Designing a minibinder against a MarR family regulator

A histidine juts from the first helix of this target, beside a stretch of small alanine and threonine side chains. The protein is a MarR family winged helix-turn-helix transcriptional regulator from Bacillales, and the binder was a 70-residue design with two helices joined by a loop.

Target: MDQHALFQQFVAFTATLHQVTQALTQNVKLDNITALQYKILEYVKICPAVTATEISDFLHISLPNMSRELRKLQEQRLIEKMNDPADRRKHVIRLTAEGEKMMTAAFAHIEEQFLQLIHDASSKDVEAISEALALLEQKVFHHKK

Starting binder: SLTREEVEEQMNSAYIKFQQQLKKILKAMNNVDDDDDDSDKVARLFNEAEQAEDDYFSFILSLLDKYDSQ

Computed backbone of the complex, before any changes:
Amino acid sequence: MDQHALFQQFVAFTATLHQVTQALTQNVKLDNITALQYKILEYVKICPAVTATEISDFLHISLPNMSRELRKLQEQRLIEKMNDPADRRKHVIRLTAEGEKMMTAAFAHIEEQFLQLIHDASSKDVEAISEALALLEQKVFHHKK
Amino acid sequence: SLTREEVEEQMNSAYIKFQQQLKKILKAMNNVDDDDDDSDKVARLFNEAEQAEDDYFSFILSLLDKYDSQ
């Protein structure tokens, strides 16, 4: 397989992944939360101790717009700003207890839907999928843990 | 019937169109500096960007399915 054919396979993979992830989250209902606000809460849940700048860079939203959305989420008591214990001049965003309860329930629903997708997978299939994800992270995404 | 080259051209054209649409939406988001704090304008523009992304990926899958089935 040449690299051009691999690129097309990767594009098909990303398009399929987009559809699958949309289906996993389709029925998650969070009262008074916009789609942008959900993405902010989702990122903060996955990546604890992040700054407003890091969230804005990840979501490709300007810092002023991000600060406004974070203020709205703080007013809803779903997030809070804290000093970084390692650097007290650094402010990090975290979920409150209410935000954690909300996002834990949302992730539990998403996990249930994911487990339905793989309900026929054997233990061998699970291991192979895990190895494939690790390979993509190592060779394609170059993601820093 | 579609050739591999025609599929690649349509995929590239769709990507460029999507990126142009996304750029316009992101520019509109960055120009939101009014004091309408209860406005859903940023939220609506974000939804538009998500819809543009969904339309792009749906088109890609439809195109590849058509190519694979011929």

All structures and mutation effects here were inferred by computation, not measured. Each mutant was built on the incumbent, the best design so far, and its mutations were kept only if it brought a predicted gain.

1. M11F, M29Y, V42Y and L64Y added aromatic rings. Met11 had grazed target Gln8 and Val11, Met29 had met Ile61 and Asn65, Val42 had brushed Asn65 and its neighbors, and Leu64 had rested on Ala12. The result was a large predicted loss. Tyr42 hydrogen-bonded to target Asn65 and Arg68, and Tyr64 to Gln8, but binder Leu61 left target Ala15. The added bulk may have disturbed the fit.

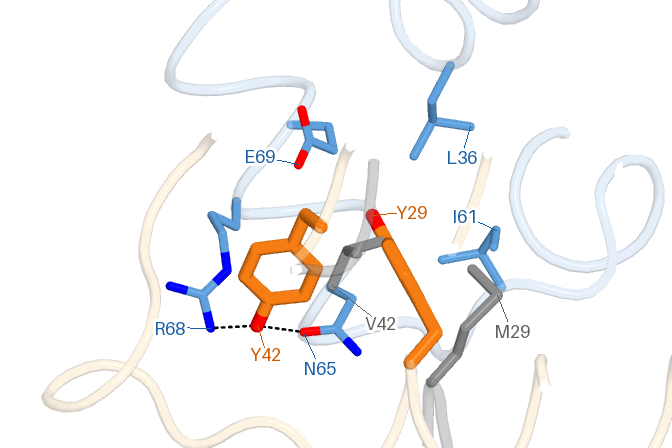
M29Y and V42Y near target Leu36, Ile61, Asn65, Arg68 and Glu69, with old side chains gray, new ones orange and target residues blue. Here and below, any dashes link polar atoms that lie close in one sampled model; the text counts only contacts that most of the models share.

2. R4L, E50Y, I60V and L61N replaced a salt bridge to target Asp2, a light touch on Ala35 and Lys39, and, at 60 and 61, hydrophobic contacts around Ala15. A large predicted loss followed, with no reliable placement of the binder. Shrinking both hydrophobic side chains, and making one polar, plausibly weakened that patch.

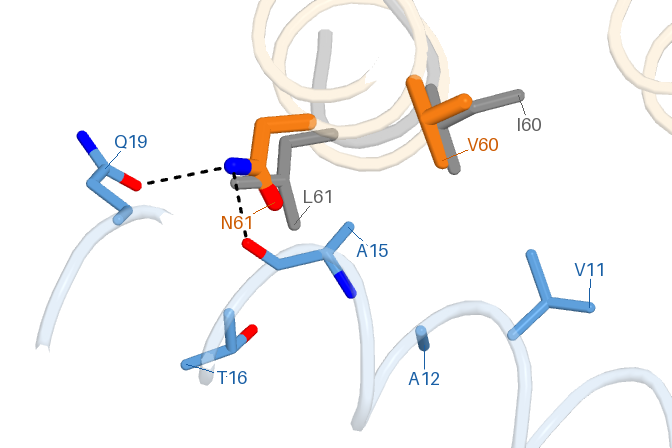
L61N and I60V by target Ala12, Ala15, Thr16 and Gln19.

3. E8S, E53Y, L61N and L64R changed residues that had met the target's first helix: Glu8 at His4 and Gln8, Glu53 at His18, and the leucines from Ala12 to Gln19. The predicted loss was large, and the docking uncertain. Polar replacements probably suited the target's alanines poorly.

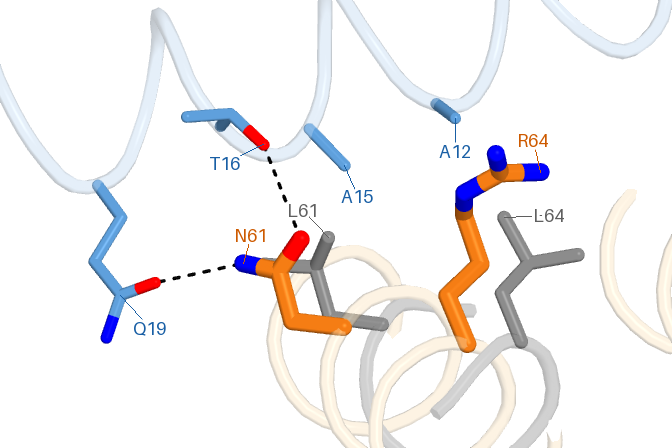
L61N and L64R by target Ala12, Ala15, Thr16 and Gln19.

4. E53L and L61W altered the glutamate against target His18 and the leucine over Ala15, Thr16 and Gln19. This gave a predicted loss. Leu53 still met the histidine, while Trp61 kept Thr16 and Gln19 but lost Ala15, perhaps being too large to settle there.

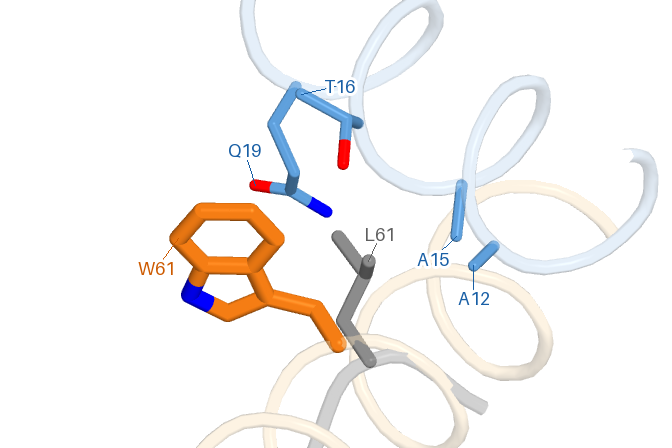
L61W by target Ala12, Ala15, Thr16 and Gln19.

5. E50M, D54F, L61F and L64Q all fell on the binder's second helix. Glu50 had skimmed target Ala35 and Lys39, Asp54 had hydrogen-bonded to His18, and the leucines had covered Ala12 and Ala15. The mutant suffered a large predicted loss. Without a trustworthy model of the complex, the cause stayed open, though both leucines had again been replaced.

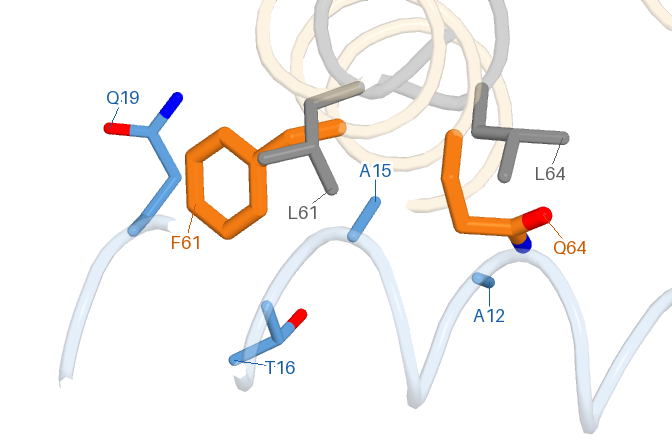
L61F and L64Q by target Ala12, Ala15, Thr16 and Gln19.

6. E8D, V42N, E53Q and I60L were mostly conservative. Glu8 had bonded to target His4 and Gln8, Val42 had sat near Glu69, Glu53 against His18, and Ile60 against Ala15. They produced a predicted loss. Asn42 gained a hydrogen bond to target Glu69, but Asp8 no longer reached Gln8 and Leu60 only grazed Ala15, suggesting that side-chain length and branching mattered.

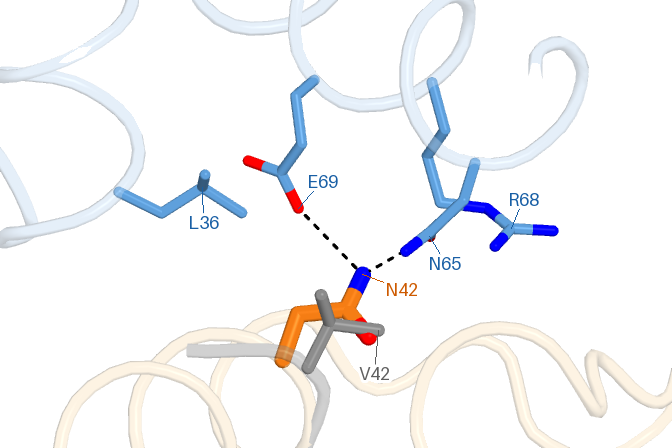
V42N near target Leu36, Asn65, Arg68 and Glu69.

7. D34A changed a loop aspartate with no steady partner, and F57Y a ring lying across target Thr14, Ala15 and His18. The pair brought a predicted gain and became the incumbent. Tyr57 kept the same partners. Ala34 settled against target Pro64 and Asn65, and backbone hydrogen bonds linked binder Val32 to Asn65, and Ala34 and Asp36 to Arg68. Removing a charge may have let the loop dock, although neither mutation was tested alone.

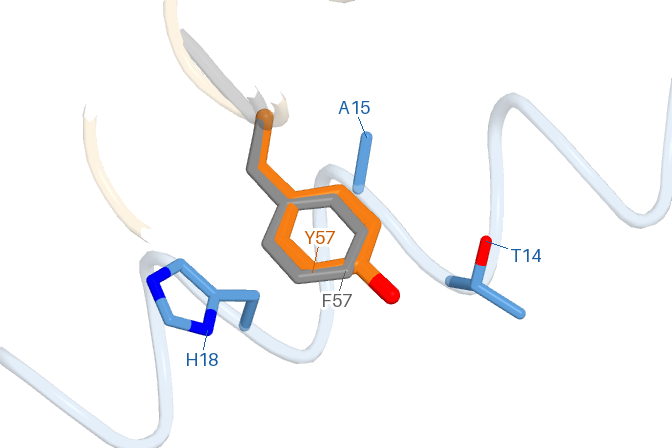
F57Y against target Thr14, Ala15 and His18.

8. R4L, N30Q, A34H and S58N came next. Arg4, Asn30 and Ser58 had only brushed target His4, Ser62 and Gln19, respectively, while Ala34 had engaged Pro64, Asn65 and Arg68. The prediction was essentially unchanged. His34 preserved the alanine's contacts, including the backbone bond, so this position apparently had room for a larger side chain.

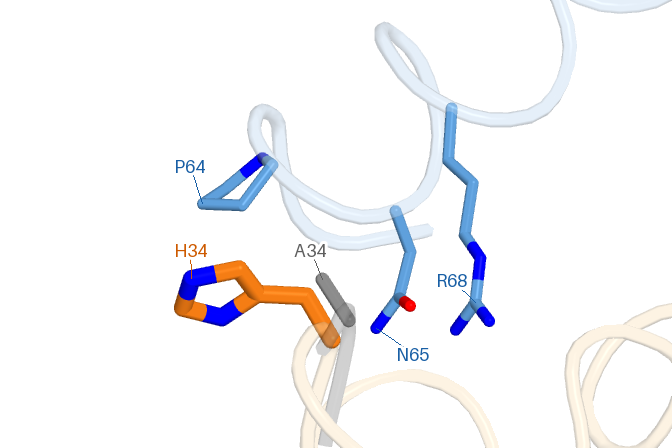
A34H beside target Pro64, Asn65 and Arg68.

9. D37M and D54S removed one aspartate at the fringe of target Arg68 and another hydrogen-bonded to His18 and Gln22. The predicted effect was neutral. Met37 remained peripheral and Ser54 made only faint contact, suggesting that the hydrogen bonds from position 54 were dispensable.

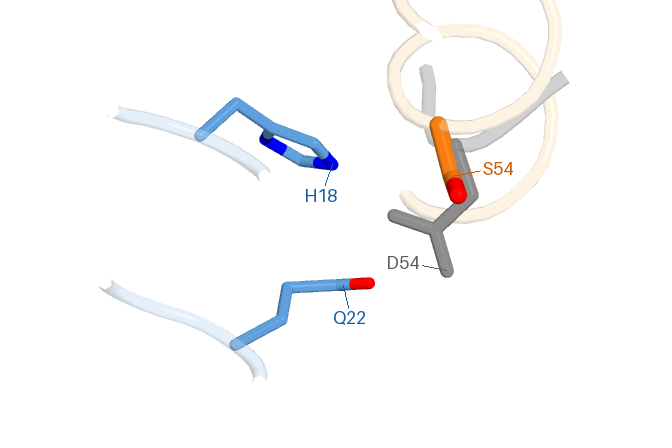
D54S near target His18 and Gln22.

10. N12D, V32S, E53K and Y57F replaced an asparagine without a steady partner, the loop valine on target Asn65, and the glutamate and tyrosine at His18. A predicted loss resulted. Lys53 and Phe57 retained their partners, but Ser32 and Ala34 both came away from the target. The loop's release was a likely cause.

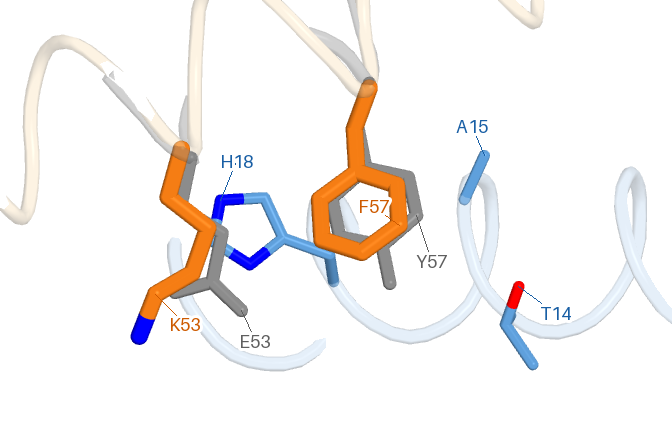
Y57F and E53K by target Thr14, Ala15 and His18.

11. E8L, M11R, E50Q and I60Q altered residues that had touched target His4, Val11, Lys39 (lightly) and Ala15, respectively. Together they caused a large predicted loss. Arg11 found a hydrogen bond to target Gln8, but Leu8 could not bond to His4 and Gln60 scarcely met Ala15. Losing hydrophobic cover at that alanine may again have contributed.

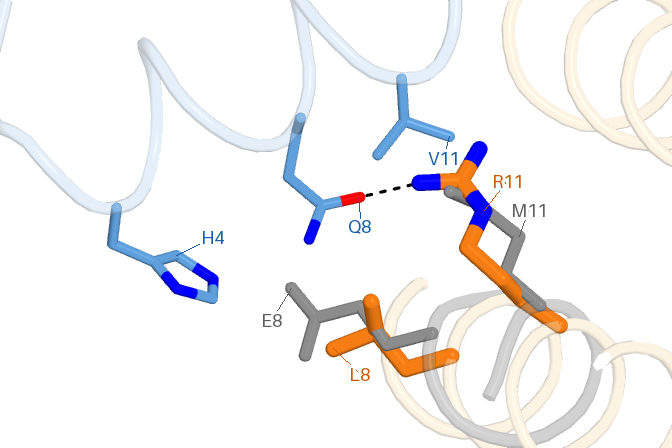
M11R and E8L near target His4, Gln8 and Val11.

12. F46E and E50D changed a ring set against target Ala35, Leu36 and Lys39, and the glutamate at that patch's edge. The predicted loss was large, even though both new residues formed salt bridges with target Lys39. Glu46 lost contact with Ala35, and exposed ion pairs probably could not repay the ring's hydrophobic packing.

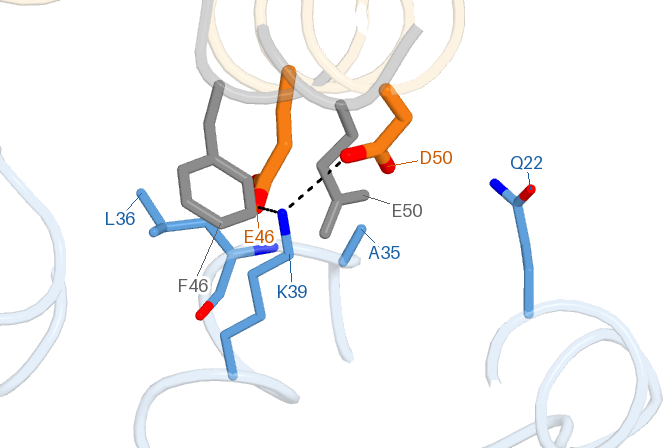
F46E and E50D by target Gln22, Ala35, Leu36 and Lys39.

13. D38I and E53I put isoleucines where a loop aspartate had skirted target Arg68 and a glutamate had leaned on His18. This meant a large predicted loss and no dependable docked structure. The modest original contacts did not explain a drop of that size.

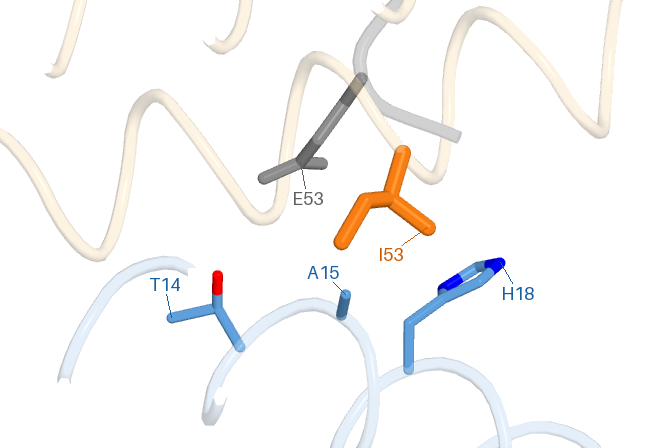
E53I by target Thr14, Ala15 and His18.

14. R4Q, L26Q, A34P and A49K followed. Arg4 and Leu26 had grazed target His4 and His60, Ala34 had held Pro64, Asn65 and Arg68, and Ala49 had lacked a steady partner. A predicted gain made this the incumbent. Gln26 hydrogen-bonded to the backbone of target His60, Lys49 brushed that residue, and Pro34 kept the loop contacts. The new bond or a stiffer loop could have helped, but their effects were not separated.

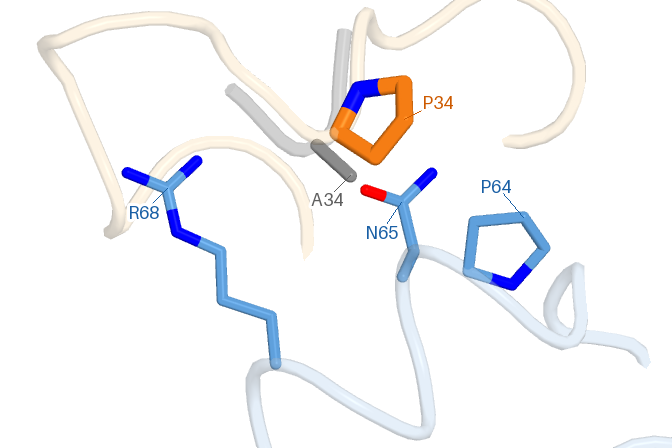
A34P beside target Pro64, Asn65 and Arg68.

15. S39Q and Y57I changed a loop serine touching target Arg68 and Lys72, and the ring over Thr14, Ala15 and His18. The outcome was a predicted loss. Gln39 kept the serine's contacts, whereas Ile57 missed target Thr14 and binder Ile60 slipped off Ala15. Looser packing on that helix was a possible reason.

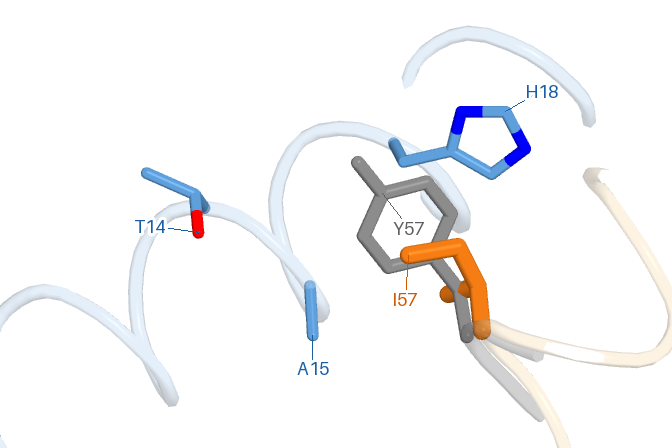
Y57I by target Thr14, Ala15 and His18.

16. D37S and Y57N replaced the aspartate bordering target Arg68 and the same tyrosine. The predicted outcome held level. Ser37 stayed peripheral and Asn57 also missed target Thr14, but this time binder Ile60 remained on Ala15. Neither a ring at 57 nor its reach to Thr14 therefore seemed essential.

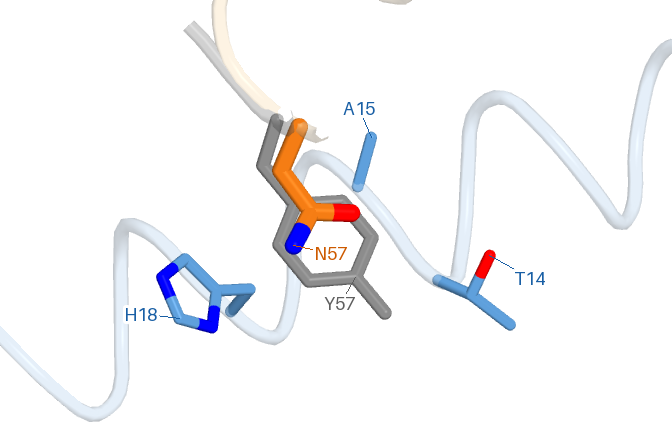
Y57N by target Thr14, Ala15 and His18.

The best design was mutant 14, a large predicted gain over the start with a confidently modelled interface. It carried R4Q, L26Q, D34P, A49K and F57Y.

Final binder: SLTQEEVEEQMNSAYIKFQQQLKKIQKAMNNVDPDDDDSDKVARLFNEKEQAEDDYYSFILSLLDKYDSQ

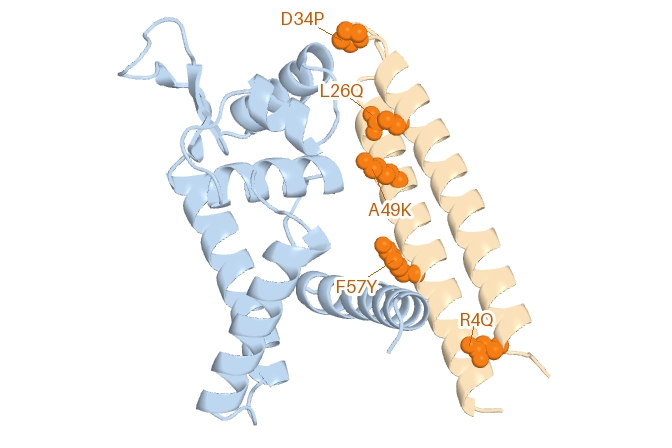
The final complex, with the target pale blue, the binder pale orange and side chains that differ from the start as orange spheres.

The predictions favored medium-sized aliphatic side chains over target Ala12 and Ala15, supplied by binder Ile60, Leu61 and Leu64, and an aromatic Phe46 against target Ala35, Leu36 and Lys39. They also favored a loop docked along target Pro64, Asn65 and Arg68, with valine at binder position 32 and proline, alanine or histidine at 34. The best design added a polar Gln26 at the backbone of target His60. Near target His18, binder position 57 accepted tyrosine or asparagine, and 54 aspartate or serine.

The predictions argued against bulky or polar replacements over the alanines, and against trading Phe46 for a salt bridge. Every mutant that altered binder Glu8, Met11, Val42, Glu50 or Glu53 also gave a predicted loss. Because mutations always came in groups, these preferences remained inferences about individual positions.